# Fitting a nanobody to ribosomal protein bL17

How does a small antibody domain grip a surface that mixes positive charges, nonpolar side chains and exposed backbone? That is the problem posed by this site, formed mainly by strands and a neighbouring helix, on large ribosomal subunit protein bL17 from the PVC group of bacteria.

Target sequence: MRHKRIAKKFGRSTSHRKALMSSLVTNLIINSSIKTTLPKAKQARRDAEKMVTLARKGTLAARRLAASRLQSPAAVRILFDSVVPAMEGRPGGYTRIYKLGHRTGDGAEMCLLQWVVTPKKPEASAEKAAPEAESEKKA

Starting nanobody (VHH): QVQLVESGGGLVQAGDSLRLSCAASGRTDSIDTMGWFRQAPGKERERVASIYLAGGSPDYADSVKGRFTISRDNAKRTLYLQMNTLKPEDTAVYYCAALAGEFKVYWGQGTQVTVSS

A model of the two together, with the target as the first chain:
């Protein structure tokens, strides 16, 4: 009885947390934003920004490592083809957290985690270029 | 899928009131959270107020508590922000946001609010 309970608790908790973080980062890449609790958002921010730094290397090894952690081929494509180009010239600070207040029930502090630049394939580049293009017009 | 259109912005004097509206259209059935954000020139976008559509008390940024009231007309699928006792510091582009589940967020195009001394 005791061995069964102990083994299930400890082993499952660690794997569950890794799977949760992988899912949050994967979904941030695919959707450009996620709504989650503040503690989860802070950890997902760290993991997501490390993933951007990895992908900026642009090597095959970096792509294979990203694929092993993200568990979605679509997320890997978006990361390398849309997110990384949107972050060009930025040394860090790729995400932003917006606090949403406390949800009803458990009172958890919720927030929105987003990329600082909206990174859709041509839209991320176009959004960044659009402000520059408007400035060039005015100039 | 979801489109948000803000309206009601404009130029007012300090102490005036203004009411912003955000009309939601499209597939709005999955929206569970809505809010107002604002961005002043050269500053980061910040949350002003948010509301869970299933109920509960709205949440406000400290800088607007007691002056601003967020509300929603469920039948019209419209979010409101009543802004009383406006200050020059409230000058910003105000954005409506709608969140559906954990992963989908929709933003409006924004409406300018300018408060002169």

All structures and binding effects here are computed, and none is measured. Numbering runs sequentially along each chain, without an antibody numbering scheme. Each mutant is built from and compared with the reference, the best binder so far, which is initially the starting nanobody.

## Mutant 1

Q: The substitution is G to D at position 55 in CDR2, where glycine grazes target T104. Does the binder bind more or less avidly?

A: Less avidly, the prediction says, and the reference stays. D55 packs against and hydrogen-bonds to target T104, but the binder shifts, losing a hydrogen bond to target H102 and packing on target N31. The local gain seems to cost a better fit elsewhere.

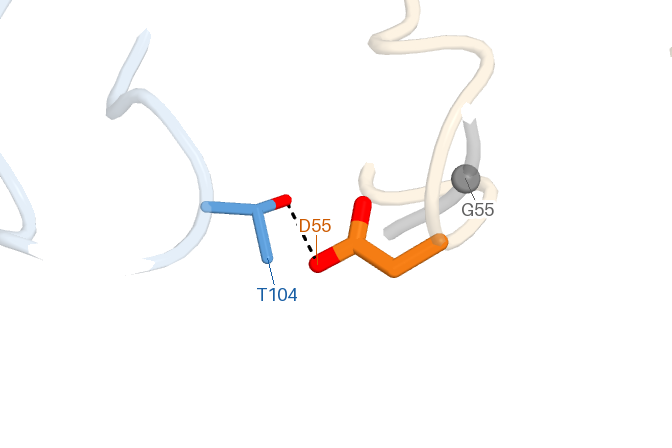
G to D at position 55 beside target T104, with the old side chain gray, the new one orange and target residues blue. Throughout, dashed lines are the polar contacts of just the one model drawn; the text counts only contacts that most of the models share.

## Mutant 2

Q: This CDR2 mutant combines G to V at position 55 with D to F at position 59. G55 grazes target T104, while D59 rests on target G101 and hydrogen-bonds to the backbone of target H102. Does the pair strengthen binding?

A: No, predicted binding gets much weaker, and the reference stays. No reliable pose emerges, so contacts cannot show which substitution is responsible.

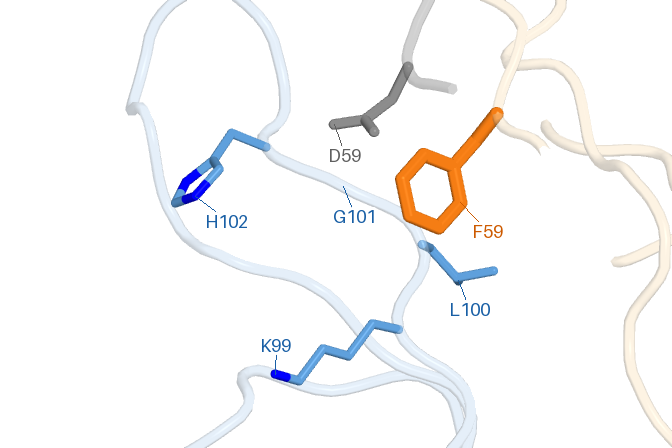
D to F at position 59, with target K99, L100, G101 and H102.

## Mutant 3

Q: Consider S to A at position 50 and G to Y at position 56, both in CDR2. S50 hydrogen-bonds to the backbone of target L100, and G56 brushes target T104. Does this improve, impair or maintain binding?

A: It impairs predicted binding, so neither is kept. A50 packs on target L100, Y56 finds no lasting partner, and binder D59 gains a hydrogen bond to the backbone of target G101. Losing the serine hydroxyl may contribute, though its effect is not isolated.

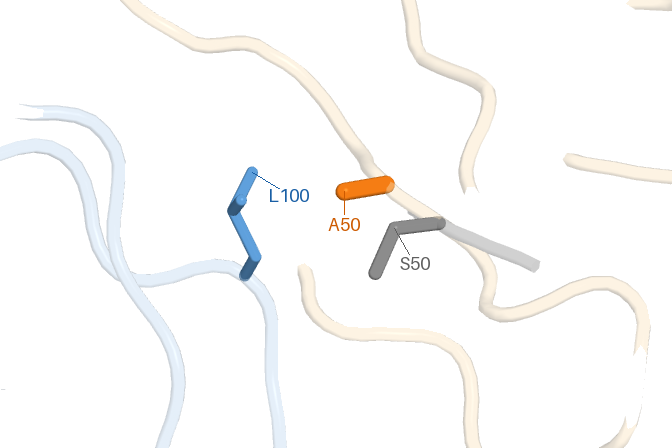
S to A at position 50, with target L100.

## Mutant 4

Q: T to I at position 33 in CDR1 comes with E to R at position 102 in CDR3. Both old residues hydrogen-bond to target K35, E102 backbone to backbone. What is the pair likely to do to binding?

A: It is predicted to enhance it, and this mutant becomes the reference. I33 packs on target K35 and R102 keeps the backbone bond, although binder R47 loses packing on target L100 and binder D59 its bond to target H102. Isoleucine may suit the lysine's hydrocarbon stem, but neither substitution can take sole credit.

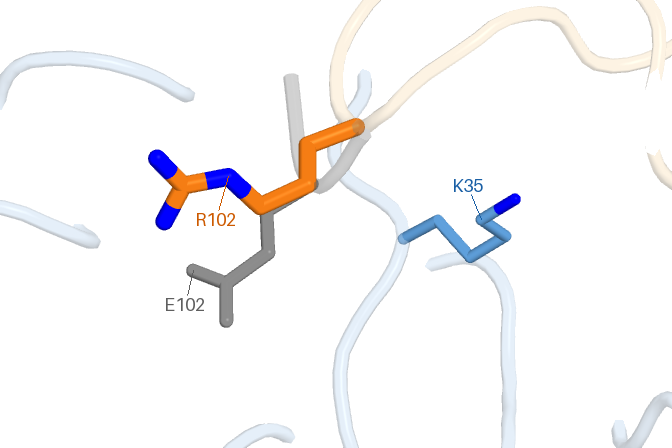
E to R at position 102, with target K35.

## Mutant 5

Q: CDR3 takes G to L at position 101 and F to P at position 103. The backbones of G101 and F103 hydrogen-bond to target K35 and S33 respectively, and the ring lies against target N27, N31 and I34. Would you expect this to destabilise the complex?

A: Yes, the modelled complex is greatly destabilised, and the reference stays. There is no dependable pose. Replacing flexible glycine and adding proline, which lacks an amide hydrogen, could each disturb the loop's backbone bonding.

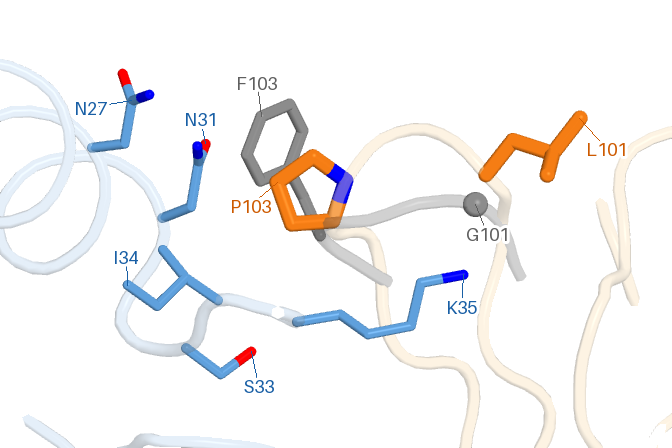
F to P at position 103 and G to L at position 101, with target N27, N31, S33, I34 and K35.

## Mutant 6

Q: Y to N at position 52 in CDR2 accompanies F to R at position 103. Y52 packs on target H102 and R103, bonding to the latter's backbone, while F103 covers target N27, N31 and I34. Would this help or hurt the interaction?

A: Hurt, by prediction, so neither is kept. In a shifted pose, N52 bonds to the backbone of target H102, and the new arginine reaches target L24 and pairs backbones with target K35. New packing appears elsewhere, but binder S50 and R102 lose their hydrogen bonds. The two rings may help hold the original alignment.

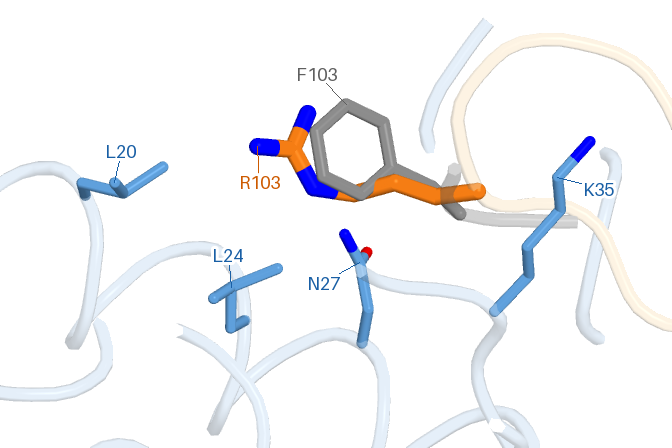
F to R at position 103, with the old binder laid onto the new pose beside target L20, L24, N27 and K35.

## Mutant 7

Q: F to K at position 103 replaces the ring that meets target N27, N31 and I34. Does the binder now bind more or less avidly?

A: Far less avidly, as computed, and the reference stays. No trustworthy pose is found. A flexible, charged chain is probably a poor substitute for a flat ring here.

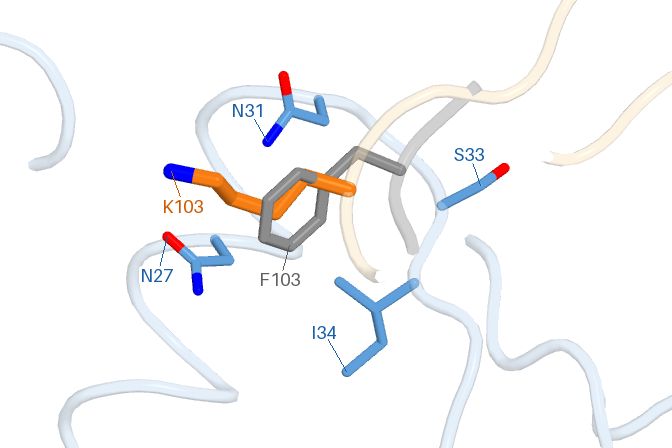
F to K at position 103, with target N27, N31, S33 and I34.

## Mutant 8

Q: F to L at position 103 exchanges the same ring, against target N27, N31 and I34, for a branched nonpolar group. Does it strengthen binding?

A: No, predicted binding gets much weaker, and phenylalanine stays. The binder cannot be placed with confidence. Nonpolar character alone appears insufficient, suggesting that the ring's shape matters.

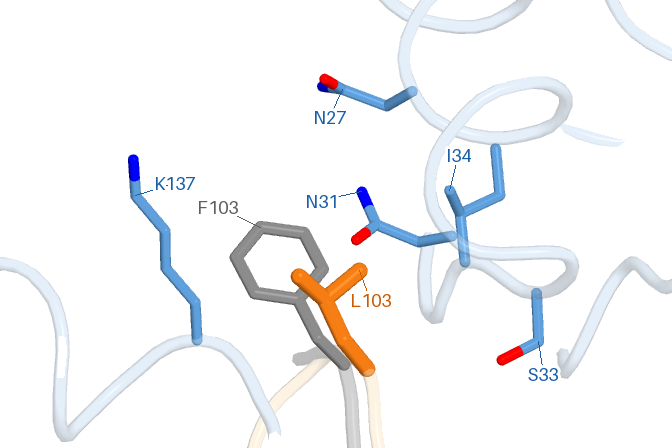
F to L at position 103, with target N27, N31, S33, I34 and K137.

## Mutant 9

Q: Take Y to K at position 52, where tyrosine lies against target H102 and R103 and bonds to the latter's backbone. Is binding improved, impaired or maintained?

A: Impaired, the prediction suggests, so the reference stays. The pose moves and K52 has no steady contact. Lost ring packing and a positive charge near the target's arginine are both plausible causes.

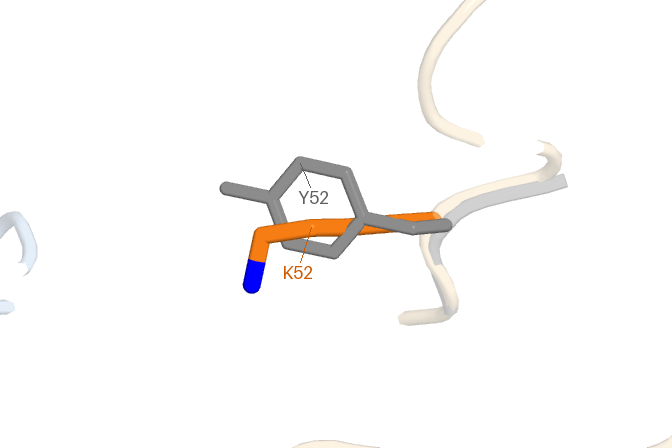
Y to K at position 52, with the old binder laid onto the new pose and no target residue near enough to draw.

## Mutant 10

Q: Y to F at position 52 joins V to A at position 105 in CDR3. Y52 contacts target H102 and R103, and V105 packs on target L112. What is this likely to do to binding?

A: It is expected to enhance it, and the mutant becomes the reference. F52 packs across target G101, H102, R103 and M110. A105 only brushes target S33, to which binder F103 loses its backbone bond. The tyrosine hydroxyl seems dispensable, and broader ring packing may help, although the substitutions are not separated.

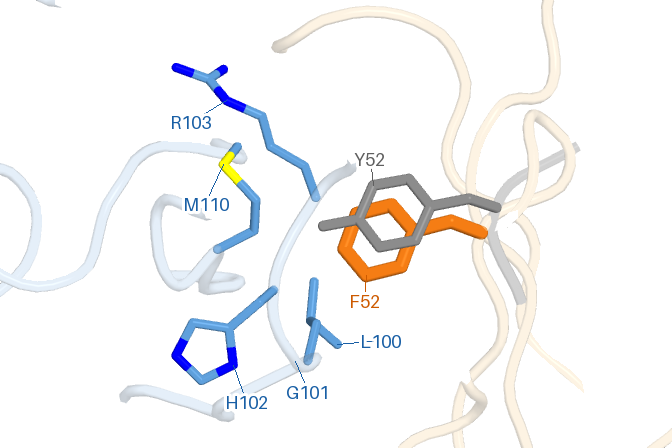
Y to F at position 52, with target L100, G101, H102, R103 and M110.

## Mutant 11

Q: F to T at position 52 is paired with D to T at position 59. F52 spans target G101, H102, R103 and M110, and D59 now rests on target L100 and G101. Would you expect a less stable complex?

A: Yes, predicted stability falls sharply, and the reference stays. Both threonines merely skim the target, and a salt bridge between binder R102 and target E132 disappears. Threonine is probably too small to cover the ring's patch, though position 59 may also contribute.

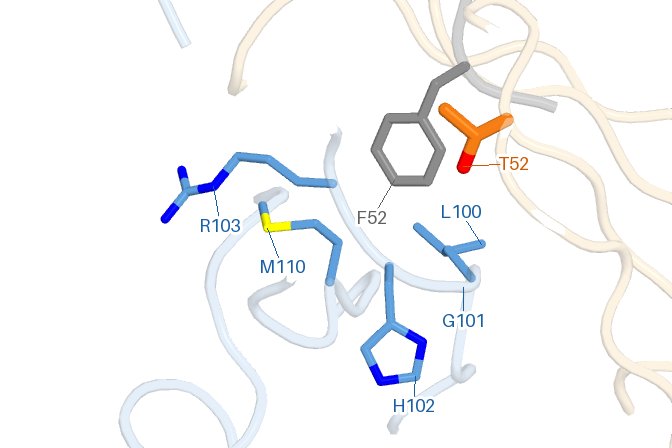
F to T at position 52, with target L100, G101, H102, R103 and M110.

## Mutant 12

Q: This mutant has I to P at position 33 and F to L at position 52. I33 leans on target K35, and F52 on target G101, H102, R103 and M110. Would the pair help or hurt?

A: It badly hurts the modelled interaction, and neither is kept. No convincing pose results. Proline may distort CDR1, and leucine may fit less well than a ring.

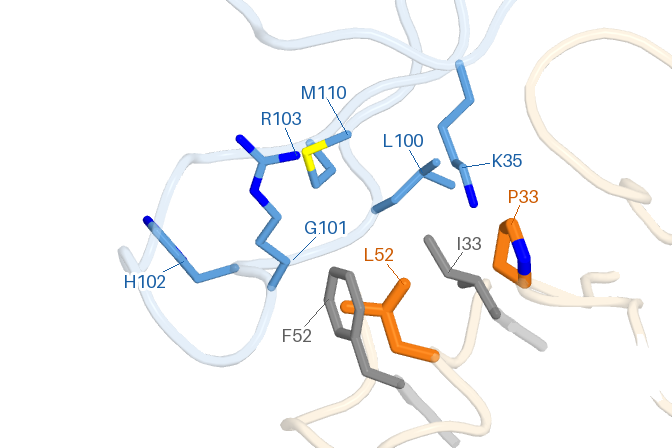
F to L at position 52 and I to P at position 33, with target K35, L100, G101, H102, R103 and M110.

## Mutant 13

Q: D to N at position 59 comes with F to A at position 103. D59 touches target L100 and G101, and F103 touches target N27, N31, I34 and A129. Is binding more or less avid?

A: Less avid, as predicted from the sequence, so the reference stays. N59 keeps its packing, but A103 retains only target N31. Binder W107 gains target L112, while binder R102 loses its salt bridge. The missing ring is a likely cause, but contacts do not explain why this mutant suffers less than the one with leucine at 103.

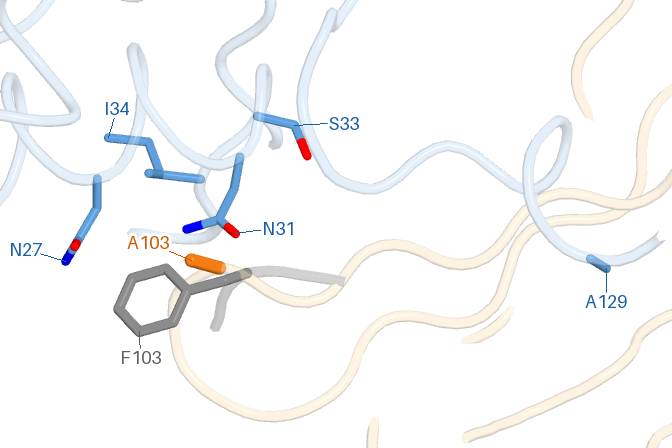
F to A at position 103, with target N27, N31, S33, I34 and A129.

## Mutant 14

Q: R to E at position 102 and A to V at position 105 restore two starting residues. R102 pairs backbones with target K35 and forms a salt bridge with target E132, while A105 grazes target S33. Does this strengthen binding?

A: No, predicted binding stays about the same, and the reference is retained. E102 keeps the backbone bond without the salt bridge, V105 brushes target S33 and L112, and binder F103 leaves target A129. The substitutions at positions 33 and 52 together thus seem sufficient for the earlier gains.

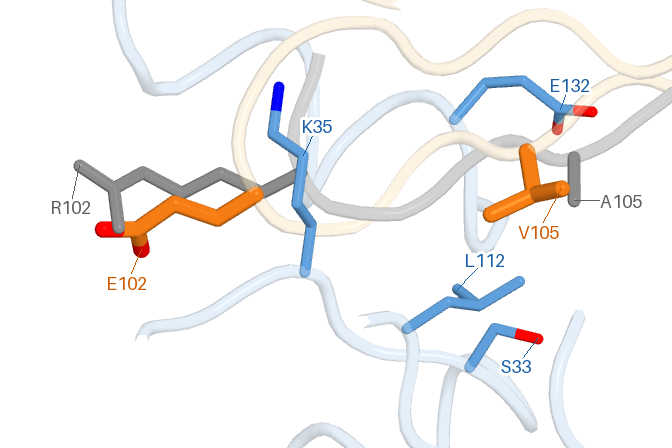
R to E at position 102 and A to V at position 105, with target S33, K35, L112 and E132.

## Mutant 15

Q: In CDR3, L to D at position 99 accompanies F to L at position 103. L99 packs on target K35 and L112, and F103 on target N27, N31, I34 and A129. Does this improve, impair or maintain binding?

A: It severely impairs computed binding, and the reference stays. No reliable pose emerges. Burying a carboxylate could be costly, but leucine at 103 is already very damaging alone, so the aspartate's share is unknown.

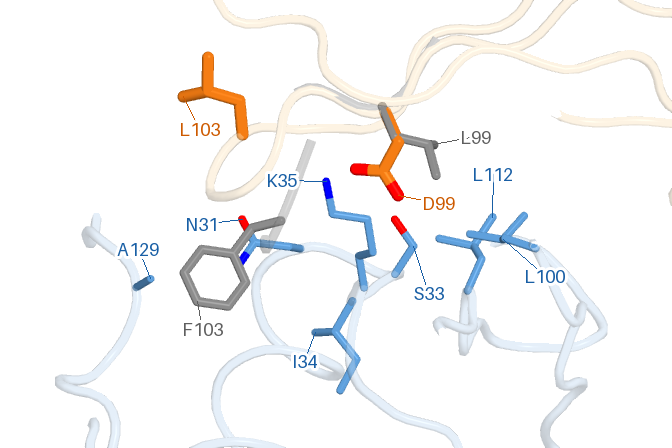
F to L at position 103 and L to D at position 99, laid onto the reference pose beside target N31, I34, K35, L100 and L112.

## Mutant 16

Q: L to I at position 99 moves the branch point of a side chain touching target K35 and L112. What is it likely to do to binding?

A: Enhance it, by prediction, making this the reference. I99 keeps both partners and adds target L100. Binder D59 and F103 gain hydrogen bonds to target H102 and S33 respectively, and binder A105 meets target L112, while binder I33, R47 and S50 each lose a contact. Branching nearer the backbone may seat the loop better against the strands.

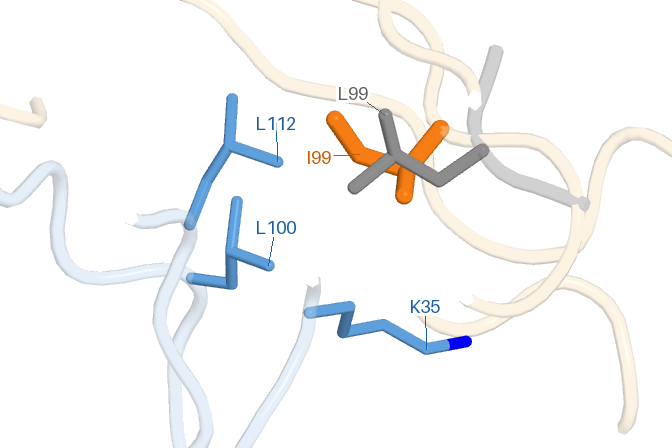
L to I at position 99, with target K35, L100 and L112.

## Mutant 17

Q: R to A at position 102 joins F to P at position 103. R102 pairs backbones with target K35, and F103 contacts target N27, N31, S33 and I34. Would you expect this to destabilise the complex?

A: Yes, the predicted complex is much less stable, and the reference stays. P103 touches target S33, I34 and K35 but leaves the helix. A102 has no steady contact, and binder G101, A105 and W107 also lose interactions. Proline probably both sacrifices ring packing and bends the neighbouring backbone, though alanine may contribute.

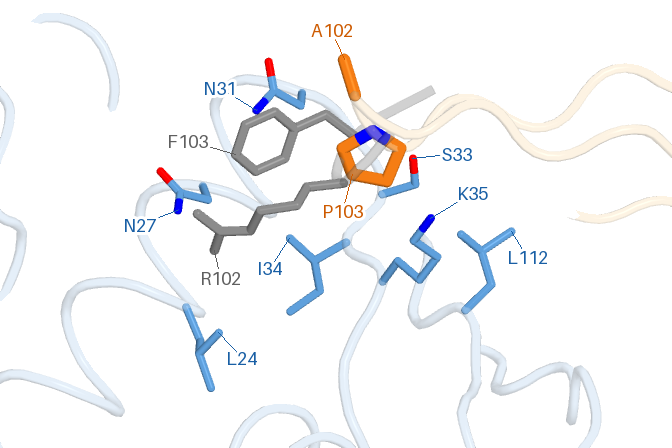
F to P at position 103 and R to A at position 102, with target N27, N31, S33, I34 and K35.

## Mutant 18

Q: CDR3 takes G to E at position 101 and K to R at position 104. The G101 backbone bonds to target K35, and K104 grazes target S33. Would this help or hurt?

A: It greatly hurts predicted binding, and neither is kept. E101 preserves the backbone bond, but R104 has no lasting contact. Binder F103 loses target N27, and binder W107 loses its hydrogen bond to target Q114. A side chain at 101 may strain the loop, although it is never tested alone.

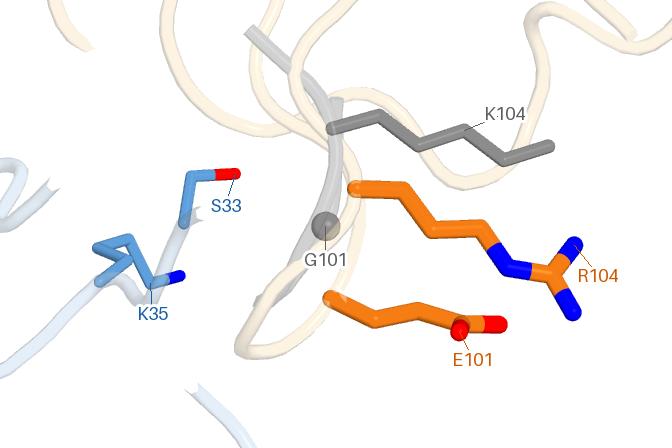
G to E at position 101 and K to R at position 104, with target S33 and K35.

## What this target wants from a binder

The best design is mutant 16, predicted to bind far better than the start, with a confidently modelled interface. It carries T to I at position 33, Y to F at position 52, L to I at position 99, E to R at position 102 and V to A at position 105.

Final sequence: QVQLVESGGGLVQAGDSLRLSCAASGRTDSIDIMGWFRQAPGKERERVASIFLAGGSPDYADSVKGRFTISRDNAKRTLYLQMNTLKPEDTAVYYCAAIAGRFKAYWGQGTQVTVSS

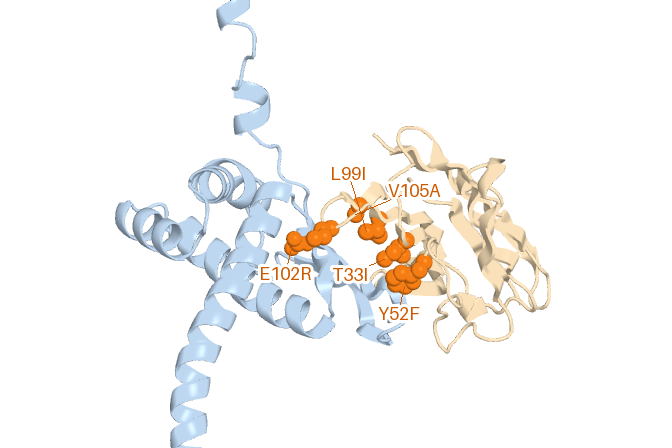
The whole final complex, with the target pale blue, the binder pale orange and side chains that differ from the start as orange spheres.

The predictions favor two aromatic anchors: binder F103 against target N27, N31 and I34, and binder F52 against target G101, H102, R103 and M110. Between them they favor branched nonpolar side chains, with I99 on target K35, L100 and L112 and, less certainly, I33 on target L100. Framework residues F37, R45 and W107 pack around target Y98.

Polar contacts complete the modelled fit. Binder D32 forms a salt bridge with target K35, binder S50 and D59 bond to the target backbone, and the backbone of binder positions 101 to 103 bonds to target K35 and S33. Side-chain identity seems less important at binder positions 102 and 105.

The predictions argue against non-aromatic replacements for either anchor, even leucine, and against aspartate at binder position 55. With less certainty, since these come only in paired substitutions, they also disfavor proline in the contact loops and replacing the binder's glycine at 101.